Scientist: The target is a bacterial protein listed as RNA signal recognition particle, with this sequence: MSYVDFFALPLPKGNEERYRQMAEIFKTVMREHGLLRYCEAVADDVPRGEVTDFYRAVAATEEETVVAAYALWPDKETRDLAWQRGMQDPRFGGPDEFASVFDGKRMFWGGFKPIVEYEAEQAK

The starting nanobody, numbered sequentially along its chain, is: QVQLQESGGGLVQAGGSLRLSCAASGNTSSLYFMGWYRQAPGKEREFVAAINRDGIAGYADSVKGRFTISRDNAKNTVYLQMNSLKPEDTAVYYCASIFKGYWGQGTQVTVSS

Predicted structure:
């Protein structure tokens, strides 16, 4: 059974290119450790809610957008090892670099067990 | 909203051992990835070791085999056992929440020959 990490974070609008570069490094490193799929997405058509929404969930300001992301792994063991090995990779940035791009205190994430999955058949 | 406090630094002879502690207080449930970093005079802060909530650890090549990171989630404390210390291990050692941006104040480790 596959395993997925979901992330959400507020991103200063001026930092989108810096964030993209960080995400490219994450993708490169984690592909070496069993990453199956990965997506970083910036808000485009995200509605406001009466109770909650993506913007409130990360306390985004008017000067920020929201990023939603996921990483798919073959299982939790592979995911746990990949994170540990990624953290020691010299290409992977440290806490100061992350803090310079977005406020990590308002980021949240977690690991989830998929209960329904679908993958469309690719056309040939 | 989270405070990190290091302790256990000091002066030790080469070949000796020290055990660093990092006590976390405040809203500690968000502290999944914790790490140790160090900064020698005139150098950039460098990665030493990291550990996830489940105890899976990783190390910089320069300390692998000599240092062990561990954590006690019930005490909200992260440890760094440093064995076979060398003069080049001399630095201020910092505890950090790797993605949340919390840093401790640092603890000095000095290894004399």
């Amino acid at each position: 059974m596959s395993y997925v990490d979901f992330f959400a974070l507020p991103l200063p609008k001026g930092n989108e290119e810096r964030y993209r570069q960080m995400a490219e490094i994450f993708k490169t490193v984690m592909r070496e450790h069993g990453l199956l799929r990965y997506c970083e997405a910036v808000a485009d058509d995200v509605p406001r809610g009466e109770v909650t929404d993506f913007y409130r969930a990360v306390a985004a300001t008017e000067e920020e957008t929201v990023v939603a992301a996921y990483a798919l792994w073959p299982d939790k063991e592979t995911r746990d090892l990949a994170w540990q090995r990624g953290m020691q990779d010299p290409r992977f940035g440290g806490p100061d670099e992350f803090a310079s791009v977005f406020d990590g205190k308002r980021m949240f994430w977690g690991g989830f067990k998929p209960i329904v999955e679908y993958e469309a058949e690719q056309a040939k | 909203q989270v405070q990190l406090q290091e302790s256990g630094g000091g002066l030790v002879q080469a070949g000796g051992s020290l055990r660093l502690s990092c006590a976390a207080s405040g809203n500690t449930s968000s502290l999944y990835f914790m790490g140790w970093y160090r900064q020698a005079p005139g150098k950039e802060r460098e990665f030493v070791a990291a550990i996830n909530r489940d105890g899976i650890a990783g190390y910089a090549d320069s300390v692998k085999g000599r240092f062990t990171i561990s954590r006690d989630n019930a005490k909200n404390t992260v440890y760094l056992q440093m064995n076979s210390l060398k003069p080049e291990d001399t630095a201020v050692y910092y505890c950090a929440s790797i993605f949340k941006g919390y840093w401790g104040q640092g603890t000095q480790v000095t290894v004399s020959s």

Colleague: All structures and binding effects here are computed, and none is measured.

Scientist: What does A50V do in the binder's CDR2?

Colleague: It is predicted to be advantageous, and this variant becomes the working design. Alanine and valine both rest against M87 on a target helix, and valine's extra methyl groups probably fit that nonpolar side chain more snugly. Elsewhere, the backbone of binder K100 gains a hydrogen bond to target K105, while binder D54 loses its salt bridge to target K76 and binder F99 loses contact with target F92.

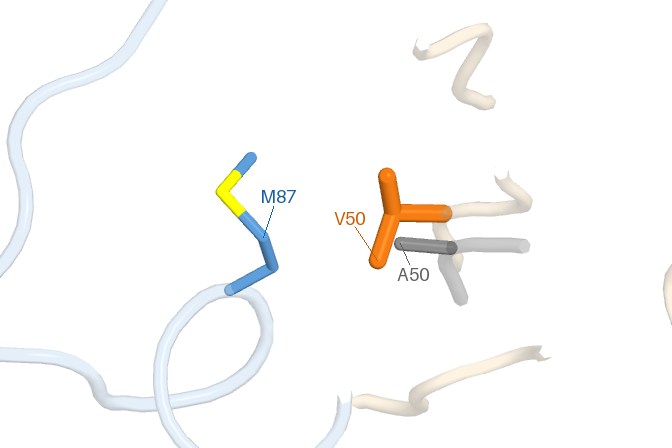
A50V beside target M87, with the old side chain in gray, the new one in orange and target residues in blue. Each close-up shows one of several predicted models, with close polar atoms joined by dashes; the text goes by what most predictions agree on, which may be fewer bonds.

Scientist: And G58K, further along CDR2?

Colleague: That variant is expected to be a much weaker binder. Glycine only grazes target Q84 and Q88, and with lysine there is no reliable model of the complex. A long side chain may not fit so close to the helix, or the backbone may need glycine's flexibility.

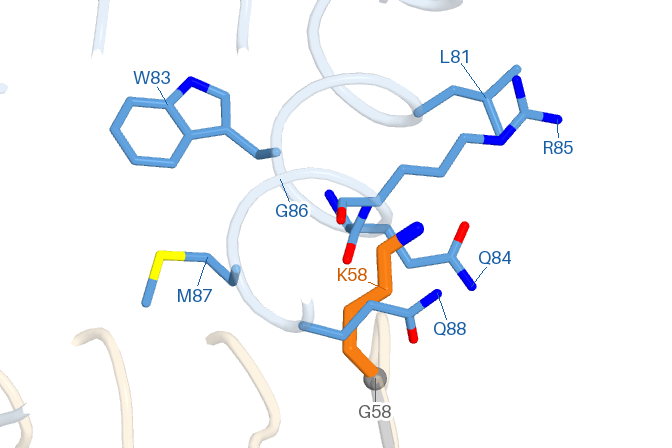
G58K laid onto the earlier design's pose, near target Q84, M87 and Q88.

Scientist: How does F33Y fare in CDR1?

Colleague: It is predicted to be tolerated, with no real gain or loss, so F33 stays. Either ring lies against target W83, M87 and W109. The aromatic ring seems to do the work on this hydrophobic patch, and the hydroxyl adds no new contact.

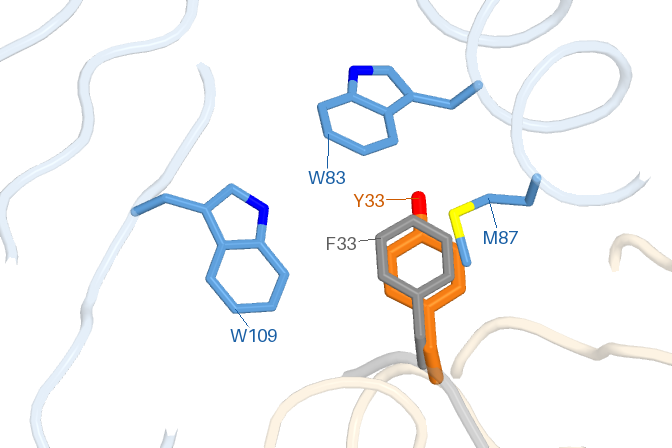
F33Y with target W83, M87 and W109.

Scientist: What about I56M in CDR2?

Colleague: This variant is far superior by the score and becomes the working design, with V50 retained. Isoleucine touches target Q84, whereas methionine also reaches D80 and L81. Its longer, unbranched chain can plausibly lie along the helix, covering the leucine and the carbon portions of the polar residues.

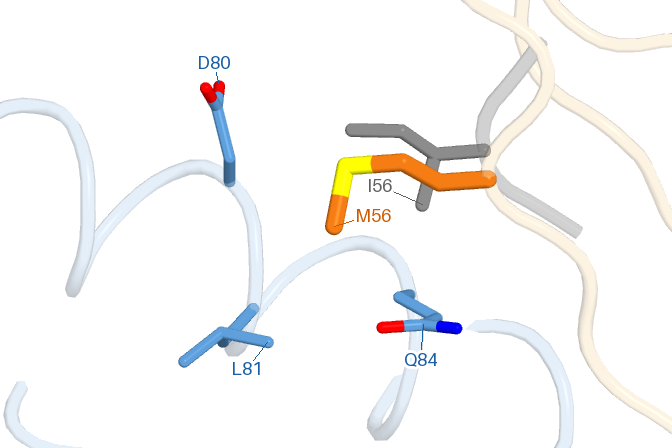
I56M with target D80, L81 and Q84.

Scientist: What happens with Y102Q in CDR3?

Colleague: The change is predicted to be damaging. Tyrosine lies against target K105, but glutamine finds no lasting partner, and the backbone hydrogen bond from binder K100 to K105 disappears. New contacts from binder I98 to target P95 and binder F99 to target W109 do not make up for it. A flat ring is probably a better surface for the lysine's long chain.

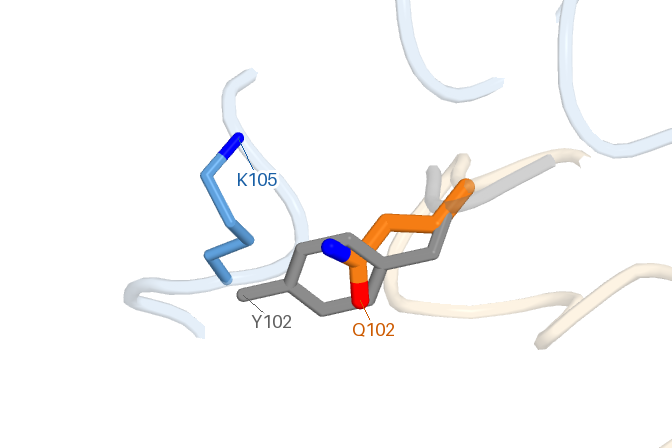
Y102Q beside target K105.

Scientist: And S97A, at the base of CDR3?

Colleague: By the score, it is inferior to the working design. Serine just brushes target P95, and alanine makes no stable contact. The larger losses are nearby: binder K100 drops its hydrogen bond to the backbone of target G104, and binder W103 loses both its packing and its hydrogen bond with target D96. The serine hydroxyl may help hold the loop in shape.

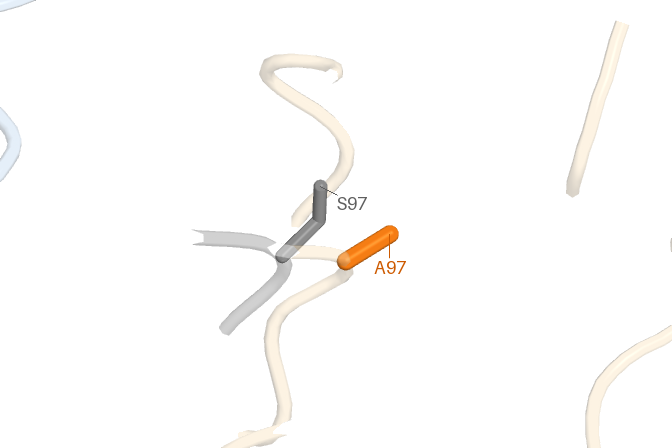
Close-up of S97A, with no target residue near enough to be drawn.

Scientist: What does A57W do in CDR2?

Colleague: A much weaker binder is expected. Position 57 hydrogen-bonds to target Q84 through its backbone with either residue, so the contacts don't explain the drop. The bulky ring gains no partner and may be awkward to accommodate.

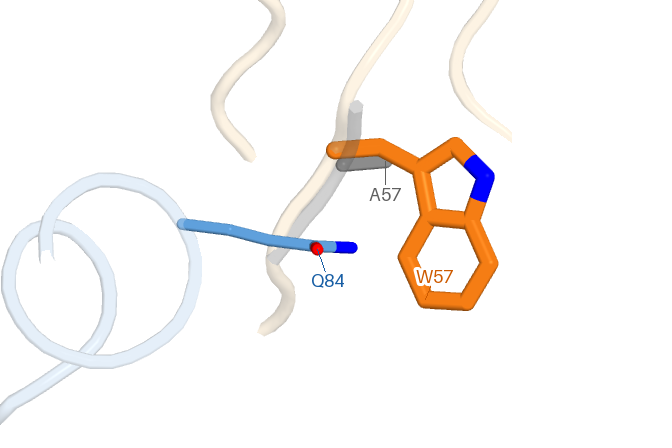
A57W beside target Q84.

Scientist: How about F99M in CDR3?

Colleague: It is predicted to be highly damaging. Phenylalanine nestles among target W83, M87, F98 and M107. Methionine keeps W83 and M107 and picks up W109, but loses M87 and F98. Being hydrophobic is apparently not enough here, as a broad, rigid ring seems to fill the site better than a flexible chain.

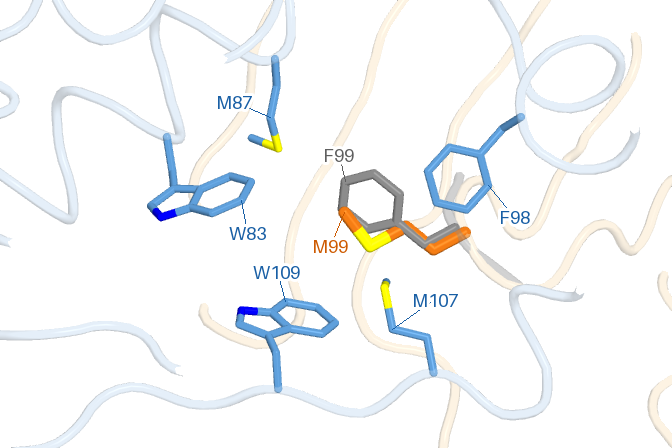
F99M among target W83, M87, F98, M107 and W109.

Scientist: What is the result for Y102M?

Colleague: The variant is far inferior by the score. Methionine still touches target K105, and binder F99 gains target W109, but the backbone bond from binder K100 to K105 is lost, as it is with glutamine. Both results suggest that tyrosine helps position this stretch of CDR3, though the contacts don't show why methionine does worse.

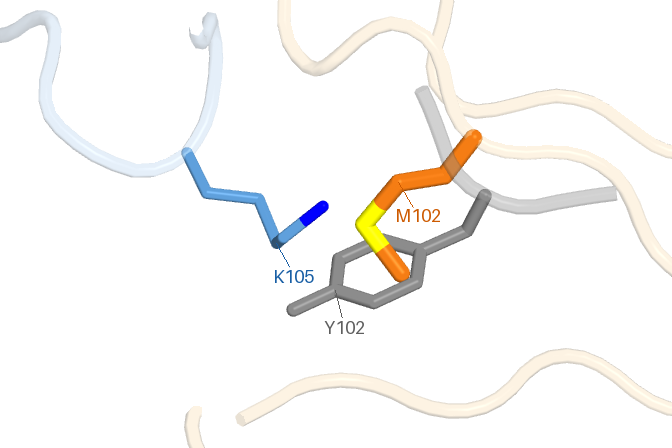
Y102M beside target K105.

Scientist: And V50I?

Colleague: That change is predicted to do severe damage. Isoleucine meets target M87 just as valine does, and binder F99 gains target W109, but binder M56 loses target L81. One extra carbon may overfill the space and shift CDR2 against the helix.

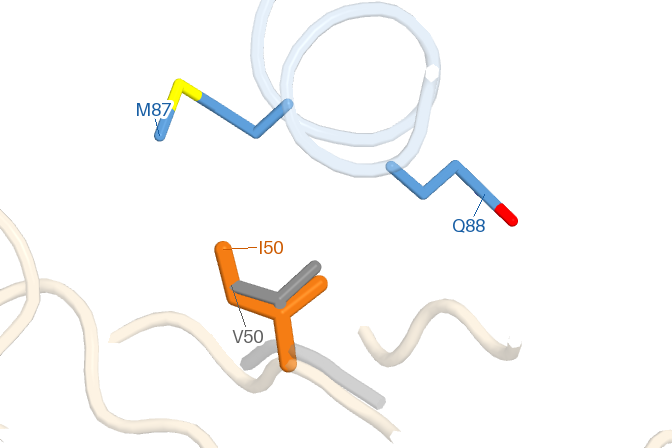
V50I with target M87 and Q88.

Scientist: What does G58H give?

Colleague: It gives what is expected to be a far weaker binder. Glycine's light touch on target Q84 and Q88 gives way to a complex that cannot be modelled with confidence. Histidine and lysine differ greatly in shape, so their shared result points to a need for glycine's small size or backbone freedom.

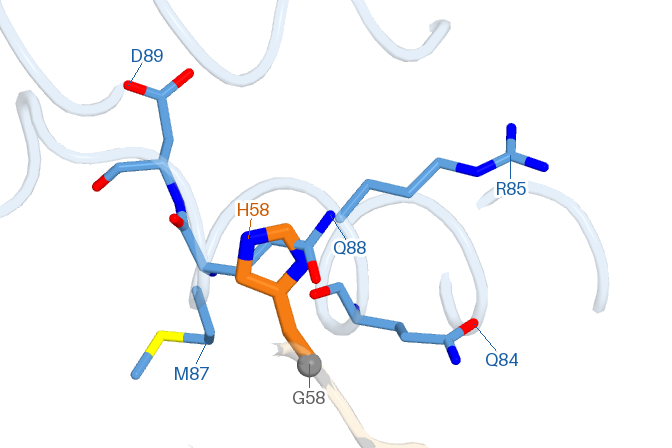
G58H laid onto the earlier design's pose, near target Q84, M87 and Q88.

Scientist: How does F99P come out?

Colleague: It is predicted to be very damaging, and no dependable binding pose emerges. Proline removes the aromatic ring that contacts target W83, M87, F98 and M107. It also restricts the backbone, which could distort CDR3.

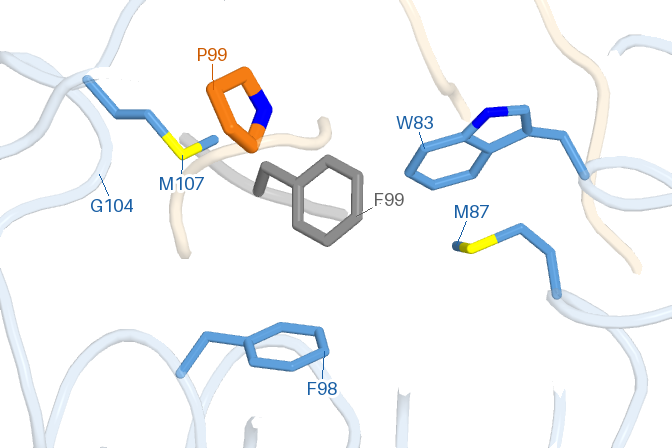
F99P laid onto the earlier design's pose, near target W83, M87, F98 and M107.

Scientist: What about S97G?

Colleague: By the score, this variant is greatly inferior. The faint contact with target P95 goes, and binder W103 no longer rests against target D96. Glycine lacks the hydroxyl, as alanine does, and its added flexibility may loosen the base of the loop further.

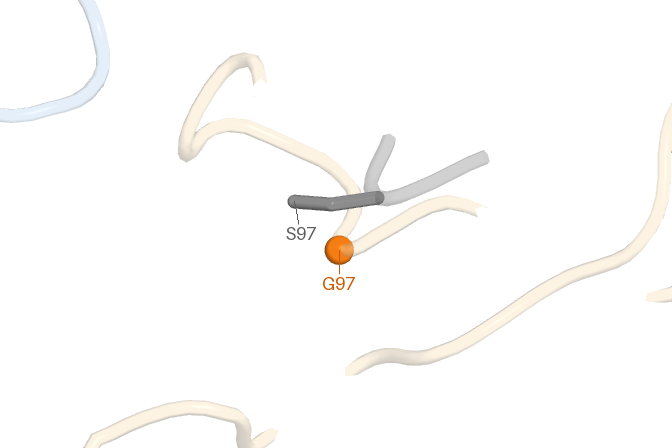
Close-up of S97G, with no target residue near enough to be drawn.

Scientist: And V50S?

Colleague: The variant is expected to bind much more weakly. Serine hardly reaches target M87, and binder K100 loses its hydrogen bond to the backbone of target G104. A small polar group is probably a poor partner for methionine. With alanine and isoleucine also trailing valine, the site appears to select for both nonpolar character and size.

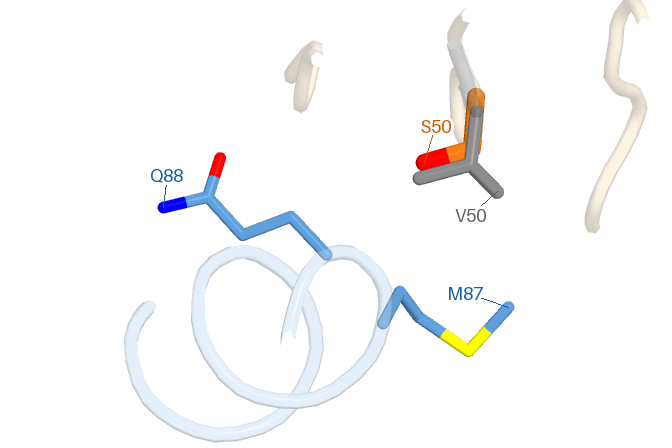
V50S with target M87 and Q88.

Scientist: What happens with S97V?

Colleague: It is inferior by the score. Valine keeps no steady contact with the target, where serine grazes P95. Binder K100 loses its hydrogen bonds with target G104 and K105, and binder W103 loses its bond to target D96. Each replacement for serine disturbs W103, which fits a role for the hydroxyl in supporting the loop.

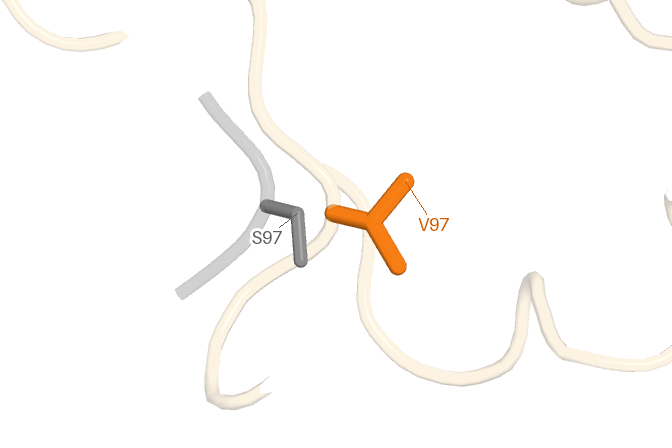
Close-up of S97V, with no target residue near enough to be drawn.

Scientist: How does K100W fare in CDR3?

Colleague: Heavy damage is predicted. Lysine hydrogen-bonds to the backbone of target G104 and M107, and its own backbone bonds to target K105. With tryptophan, the binder cannot be placed confidently. A slender chain with a charged tip suits backbone carbonyls, and a bulky ring probably cannot reach them in the same way.

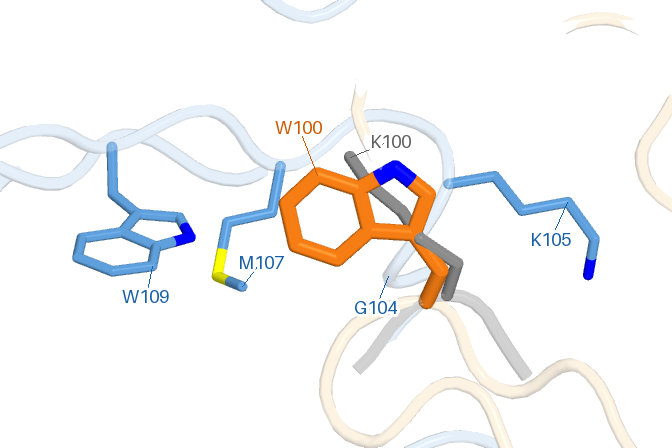
K100W with target G104, K105, M107 and W109.

Scientist: What does D54H do in CDR2?

Colleague: This variant is expected to be a stronger binder, and it becomes the working design, keeping V50 and M56. Neither residue has a stable target contact, though binder F99 regains target F92. In the starting design D54 sits near the like charge of target D80, and its salt bridge to target K76 is gone after A50V. Removing the negative charge may therefore ease repulsion, but the contacts don't establish that.

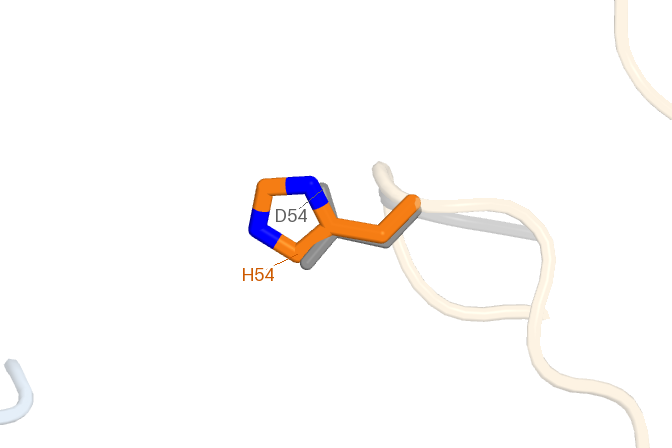
Close-up of D54H, with no target residue near enough to be drawn.

Scientist: And Y59G, at the end of CDR2?

Colleague: The change is predicted to be damaging, so Y59 stays. The backbone hydrogen bond to target Q88 survives, which leaves the loss unexplained by contacts. Tyrosine may support the binder's own fold, or glycine may make this segment too mobile.

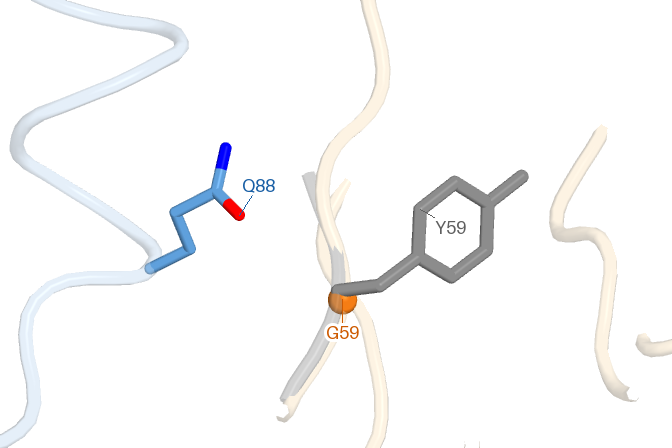
Y59G beside target Q88.

Scientist: Which design is best overall?

Colleague: The one carrying A50V, I56M and D54H. It is far superior to the start by the score, and its interface is predicted with confidence. Its sequence is: QVQLQESGGGLVQAGGSLRLSCAASGNTSSLYFMGWYRQAPGKEREFVAVINRHGMAGYADSVKGRFTISRDNAKNTVYLQMNSLKPEDTAVYYCASIFKGYWGQGTQVTVSS

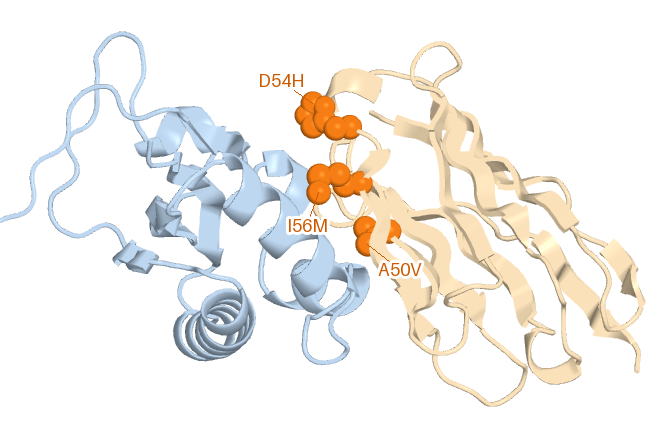
The whole final complex, with the target in pale blue, the binder in pale orange and the side chains that differ from the start as orange spheres.

Scientist: So what does this target want from a binder?

Colleague: The predictions favor closely fitted hydrophobic side chains around target W83 and M87. That means phenylalanine at binder position 99, which also reaches target F92, F98 and M107, phenylalanine or tyrosine at 33, and valine at 50. Along the same helix, they favor methionine at 56 against target D80, L81 and Q84, and histidine over aspartate at 54. Binder A57 and Y59 supply backbone hydrogen bonds to target Q84 and Q88, with glycine between them.

In CDR3, they favor lysine at 100 for bonding to the target backbone, tyrosine at 102 against target K105, and serine at 97, which seems to keep binder W103 on target D96. The binder's framework residues Y37 and F47 touch target P95 and Q88, but no variant tests them.

The changes they disfavor are bulky residues at 57, 58 or 100, a larger or polar residue at 50, glycine at 59, and loss of the serine at 97 or the aromatic rings at 99 and 102.